Side-chain changes in a nanobody designed against a response regulatory domain

The target is a response regulatory domain-containing protein from Bacteroidota.

Target sequence: MVLIDDDSLTNIINKRIIQMVNTTIEVVVFTDIEAAEIFLKTADQSGDYLILLDVNFPFSSGWEFLENYQQFHIQSKVIVLSSSIDTYDRDKARKYSMVVDYITKPLSLEMVKEMLYA

Starting nanobody, numbered sequentially along the chain rather than by an antibody scheme: QVQLVESGGGLAKPGGSLRLSCVATGTLFRYHFMGWYRQAPGKDRELVAEILSPDYIIYADSVKGRFTISRDDAKNAVYLQMSDLKSEDTAVYYCNIRDYDDDDPPLSSIDYWGQGTRVTVSS

Here is the predicted structure of the unmutated complex.
Amino acid sequence: MVLIDDDSLTNIINKRIIQMVNTTIEVVVFTDIEAAEIFLKTADQSGDYLILLDVNFPFSSGWEFLENYQQFHIQSKVIVLSSSIDTYDRDKARKYSMVVDYITKPLSLEMVKEMLYA
Amino acid sequence: QVQLVESGGGLAKPGGSLRLSCVATGTLFRYHFMGWYRQAPGKDRELVAEILSPDYIIYADSVKGRFTISRDDAKNAVYLQMSDLKSEDTAVYYCNIRDYDDDDPPLSSIDYWGQGTRVTVSS
């Protein structure tokens, strides 16, 4: 799984929750969208990742990642994480074909089990 | 270099109580889990409890409601209050710190382990 969120505490908590569900899952964390893009352009050859994306970054938008995703041959599915229940952001996320879900933070064990095993 | 010093293990009767303590020496990053694992003879090491903050505590199902984890950041210490002890709680208990480097990605971690303290619960 790939976590893209600028908040280190959120990433630590989410990584731990994912690993509690399945300790064999590799969790790669990026606090910077550009670094995540560089990694995924080379590592995502067959869509074997699940990308958890926070769209709220202080100096850029996670929406920029979704725009760049469509221009590149990244194949993995995206789940948008947000602290907001705003229907505007949910509707905006729906326009991107790679986005398969929109989830309000924080993650729960039940949410992660549904992502991995549903 | 981080070292962990455990104490408080020993012999207890069923229904009894013990308090485990672990003190870290050395420098830790801002974010680190502190916790306890246990290993019974012939079994794999398993998580008992871990704490990141008062709002983020994890317990194994087998100890919920009986054990309480806490931490004292001023002392770099983590504690496990064990109550209503059962024979199945017999194990070597290991202190663990998972220390996160929260600088620029990727997020990496280092695990520190204590030497273990034996807890025996016998009827």

All structures and binding effects here are computed, so however reasonable they look, they remain unmeasured predictions.

The first variant makes the changes Y56F and P106N in the nanobody, and the calculation favors it. In CDR2, Y56 rests against the target's I13 and I17; F56 keeps that packing and also reaches R16. Dropping the hydroxyl plausibly suits such greasy neighbors. In CDR3, N106 only grazes target V29, as the proline did. Neither change can be credited alone, and both go into the working design.

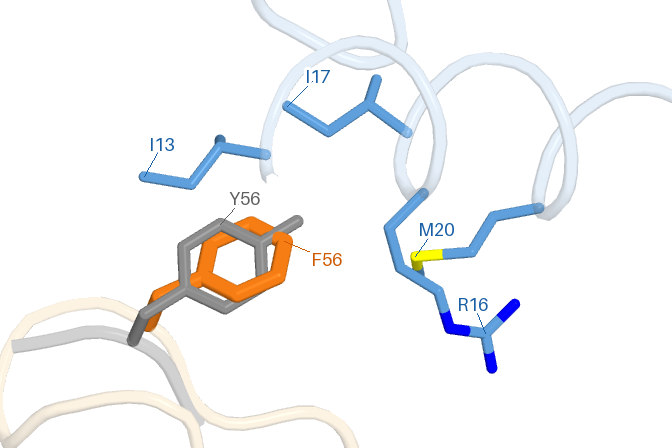
Y56F beside target I13, R16, I17 and M20, with the old side chain gray, the new one orange and target residues blue. Throughout, dashed lines are the polar contacts of just the one model drawn; some don't hold up in repeat predictions, and the text doesn't count them.

Next come L52S and I58L, both in CDR2. The predicted effect is strongly negative. In the working design, L52 lies against the target's L9 and I13, and I58 against its R16 and M20. The variant cannot be placed reliably, so its contacts are unknown, though a small, polar serine seems a poor substitute for leucine among hydrophobic side chains.

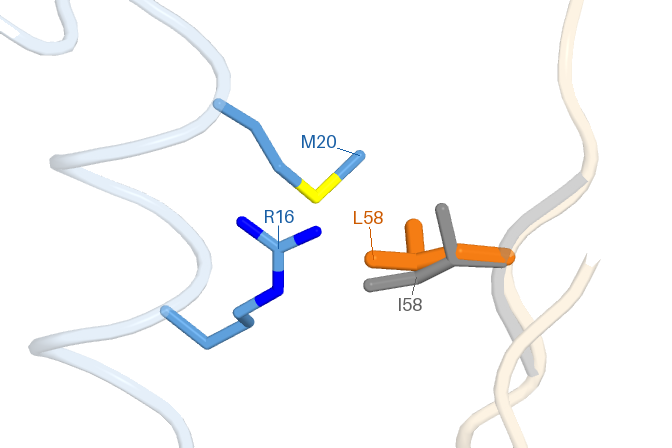
I58L near target R16 and M20, with the variant superimposed on the earlier design's pose.

L52F with Y100N is heavily disfavored by the calculation. F52 still meets target I13 but loses L9, while N100 in CDR3 sits against target I12 as the tyrosine did. The nanobody's F56 and I58 also let go of target R16, which gains a hydrogen bond from framework Y37. The ring may fit less well than leucine, or the polar amide may be a poor cover for I12.

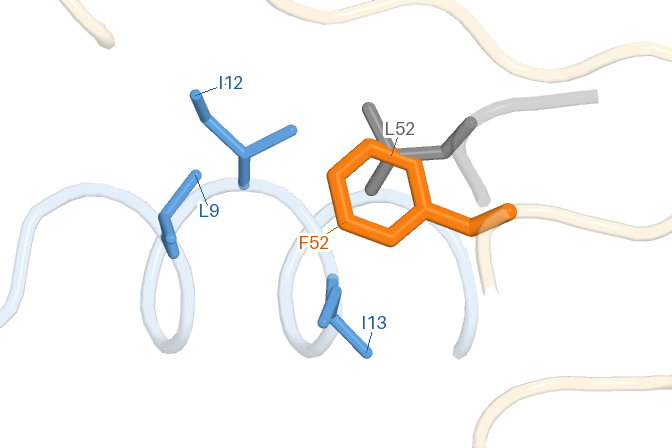
L52F with target L9, I12 and I13.

For Y31R plus I58V, the predicted effect is negative. Position 31, in CDR1, touches the target's L9 and I12 with either side chain, but arginine brings a charge to a nonpolar spot. The shorter V58 holds target M20 and no longer reaches R16. CDR3 also loses its backbone hydrogen bond from D102 and its packing from L107, both with target S8.

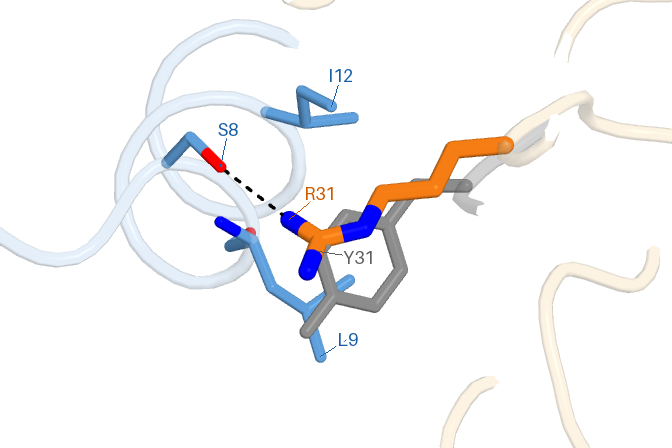
Y31R with target S8, L9 and I12.

Pairing Y100E with P105R leaves the prediction essentially unchanged, and the working design stays as it is. E100 still lies against target I12, presumably through the carbons of its side chain, so an aromatic ring is not essential here. R105, like the proline, only skims the target's V29, F30 and T31, adding a light touch on A35.

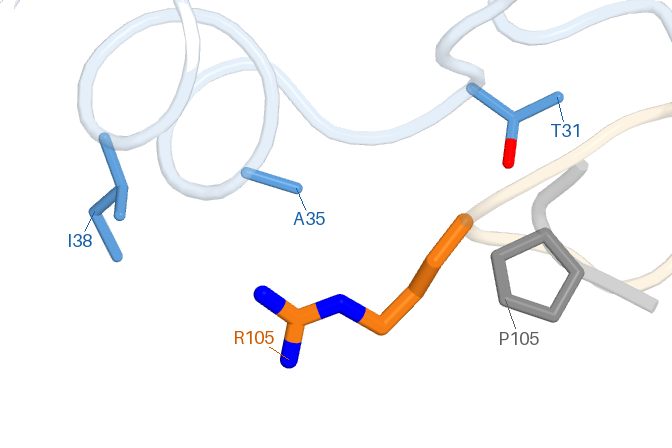
P105R near target T31, A35 and I38.

The calculation strongly disfavors Y31S combined with E50F, and finds no dependable pose. The changes remove the tyrosine ring that covers target L9 and I12, along with the CDR2 carboxylate that forms a salt bridge to target R16. Either loss could be costly, since serine offers little packing surface and phenylalanine cannot balance a charge.

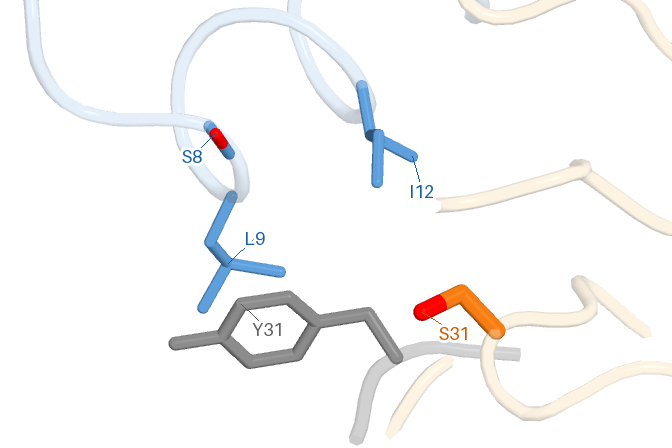
Y31S with target S8, L9 and I12.

Y31W together with R98K has a negative predicted effect. W31 covers the same target residues as the tyrosine, L9 and I12. In CDR3, K98 remains a positive charge near the target's R16, but now packs against it too. The nanobody's Y37 gains a hydrogen bond to R16, and the backbone at N106 and L107 bonds to target K15, while F56 and I58 leave R16 and D102 loses its bond to target S8. These trades do not clearly explain the result.

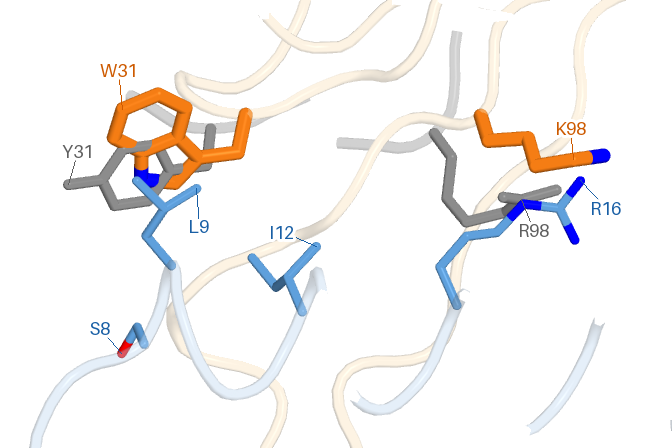
Y31W and R98K with target S8, L9, I12 and R16.

With Y31F and L52N, the predicted effect is sharply negative, and no trustworthy pose emerges. Phenylalanine keeps the ring that faced target L9 and I12, whereas asparagine puts a polar amide where leucine met target L9 and I13. Position 52 is the likelier culprit, as its other replacements also accompanied large drops, but a role for the Y31 hydroxyl cannot be excluded.

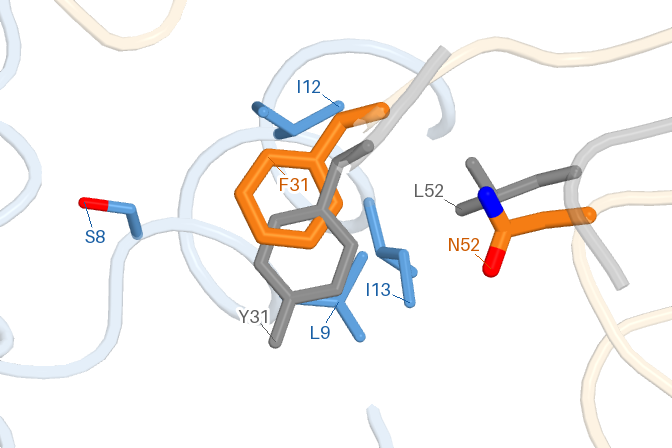
Y31F and L52N with target S8, L9, I12 and I13.

A variant carrying I58M and Y100R is strongly disfavored, again without a reliable model of the complex. Methionine replaces the branched isoleucine that lay against target R16 and M20. Arginine replaces the ring on target I12 and adds positive charge facing a helix that already carries K15 and R16. Repulsion is a reasonable guess, but there are no contacts to check it against.

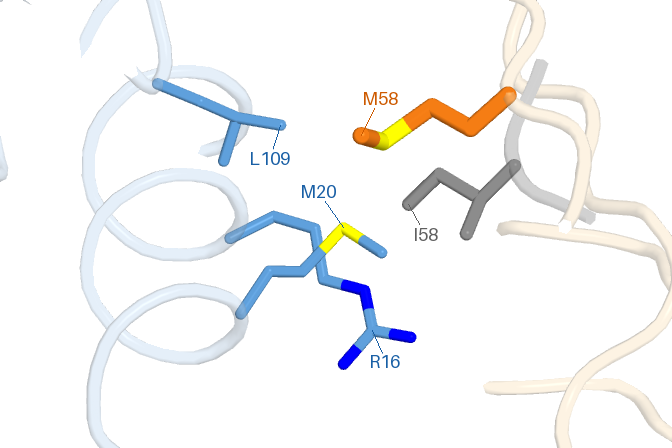
I58M near target R16, M20 and L109.

Then R98K is paired with Y100V, and the predicted effect is positive. V100 keeps the contact with target I12 using a compact, nonpolar side chain. K98 packs against target R16 despite their like charges. Much of the rearrangement seen with Y31W and R98K recurs: the nanobody's Y37 bonds to R16 and its N106 backbone to K15, while F56 and I58 leave R16. The opposite outcomes suggest that V100 helps, that W31 hurts, or both. K98 and V100 join the working design.

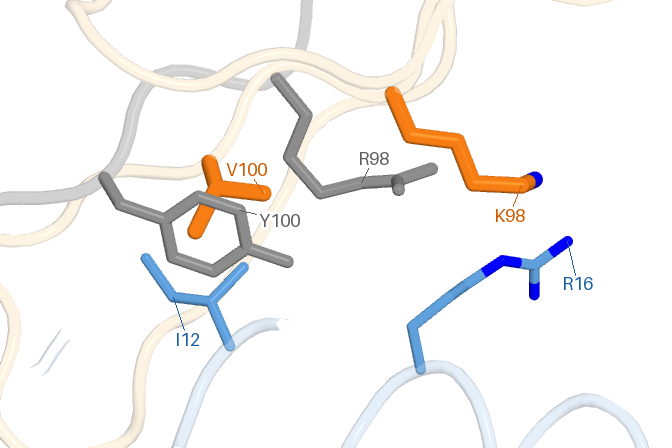
R98K and Y100V with target I12 and R16.

The combination of Y31R and L107F is disfavored by the calculation. R31 holds on to target L9 but loses I12. In CDR3, L107 had nestled among the target's N11, I12 and V29, whereas F107 merely brushes K15. Both changes thus uncover I12, a plausible cost that new packing between nanobody N106 and target V29 apparently does not repay.

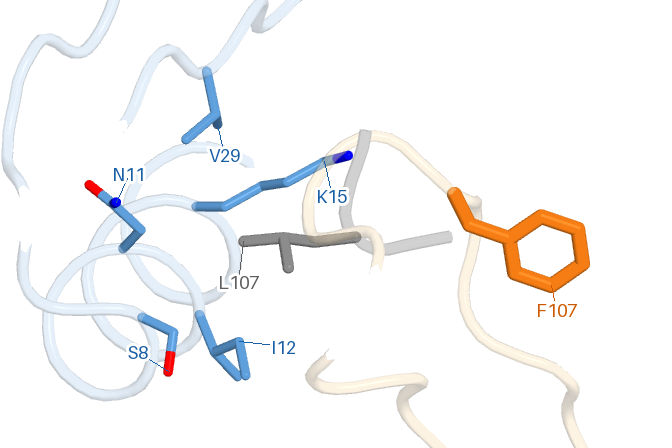
L107F with target S8, N11, I12, K15 and V29.

D102E with L107H is about neutral in the calculation and is not carried forward. H107 also gives up the leucine's packing for a glancing contact with target K15. However, the longer E102 forms a hydrogen bond to target S8, where aspartate only grazed I12. The loop also resettles: P105 takes over the backbone bond to K15 from N106, and these residues pack on target V29 and V28, respectively. Such gains may offset losing the leucine.

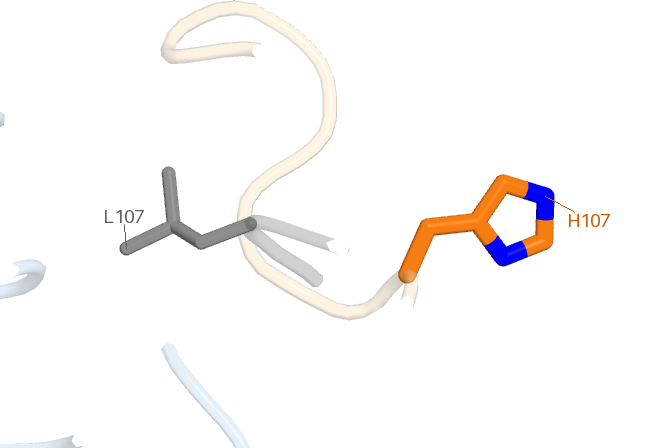
L107H, with the earlier nanobody superimposed on the new pose and no target residue near enough to draw.

Changing CDR1 with Y31W and F33L gives a negative predicted effect. W31 again touches target L9 and I12. F33 had spanned target I12 and R16, but the smaller leucine reaches only R16. Thinner coverage of I12 may matter more than the extra packing that CDR2 picks up on the target's R16 and L9.

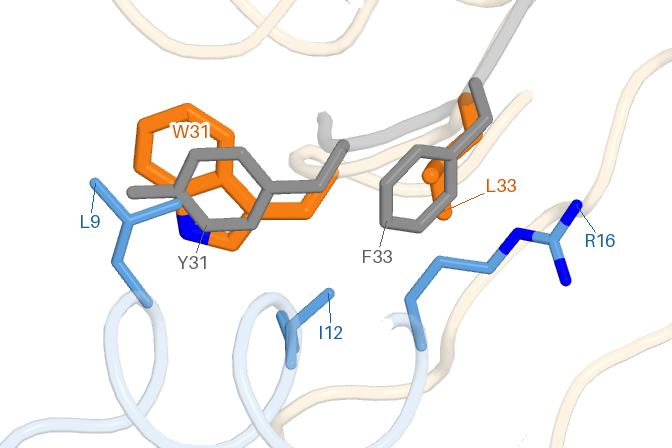
Y31W and F33L with target L9, I12 and R16.

The calculation disfavors F33Y with V100S by a wide margin. Y33 keeps the phenylalanine's contacts with target I12 and R16, but S100 hardly reaches I12, where valine was properly packed. Losing that nonpolar cover is one likely cause; the new hydroxyl at 33 may also be awkward to accommodate.

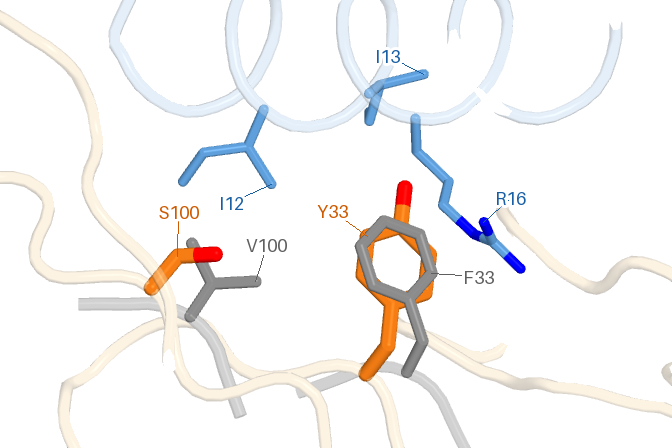
F33Y and V100S with target I12, I13 and R16.

For Y31H and K98F, the predicted effect is negative. H31 retains contact with target L9 and I12, though with a smaller, more polar ring. F98 packs against target R16 without the lysine's like charge, and the nanobody adds a hydrogen bond from N96 to R16 and packing from L47 on target M20. The contacts look promising and do not account for the outcome.

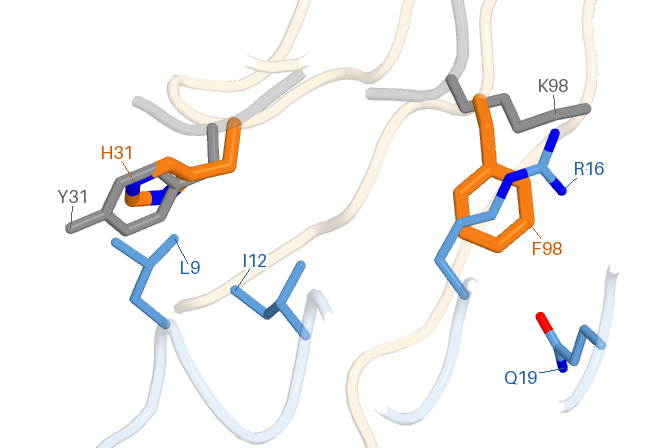
Y31H and K98F with target L9, I12, R16 and Q19.

S108D and S109A, both in CDR3, are favored by the calculation. S108 only brushed the target's K15, whereas D108 forms a salt bridge with it. Nanobody position 109 makes no lasting target contact as serine or alanine. The new charge pair is the natural explanation, although the changes were not tried separately. Both are kept.

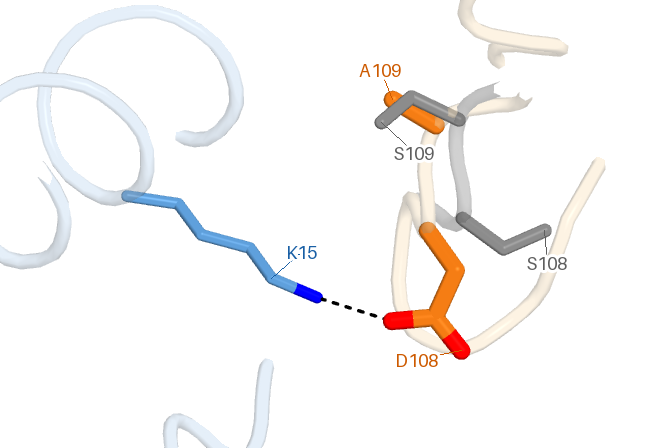
S108D with target K15.

This working design is the best of the run, carrying Y56F, R98K, Y100V, P106N, S108D and S109A. The calculation favors it strongly over the starting nanobody, with moderate confidence in the modelled interface.

Final sequence: QVQLVESGGGLAKPGGSLRLSCVATGTLFRYHFMGWYRQAPGKDRELVAEILSPDFIIYADSVKGRFTISRDDAKNAVYLQMSDLKSEDTAVYYCNIKDVDDDDPNLDAIDYWGQGTRVTVSS

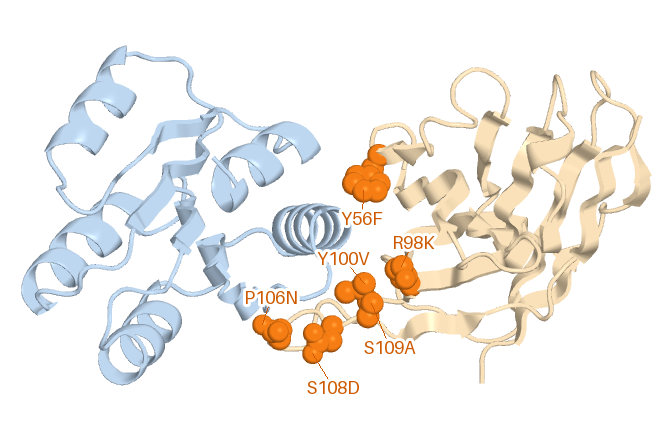
The final complex, with the target pale blue, the nanobody pale orange and side chains that differ from the start as orange spheres.

What the predictions favor against this target is close nonpolar coverage of its helical face at L9, I12, I13, I17 and M20. On the nanobody, that means aromatic Y31, F33 and F56, aliphatic L52 and I58, and a compact V100 against target I12. L107 adds packing on target N11, I12 and V29, though a variant that lost it and gained other loop contacts broke even. They also favor partners for the target's positive charges: acidic E50 and a hydrogen bond from Y37 for R16, and acidic D108 for K15. Nanobody K98 is accommodated beside R16, and N106 ends up hydrogen bonding to target K15 and to the backbone of V27 and V29.

The predictions argue most against replacing the nanobody's L52, whether with a polar residue or a ring. Every variant that altered Y31, F33, E50 or I58 was also disfavored. At position 100, asparagine, serine and arginine accompanied large drops, while glutamate was tolerated. Since the changes always came in pairs, these warnings are firmest where the pattern repeats, at positions 31, 52 and 58.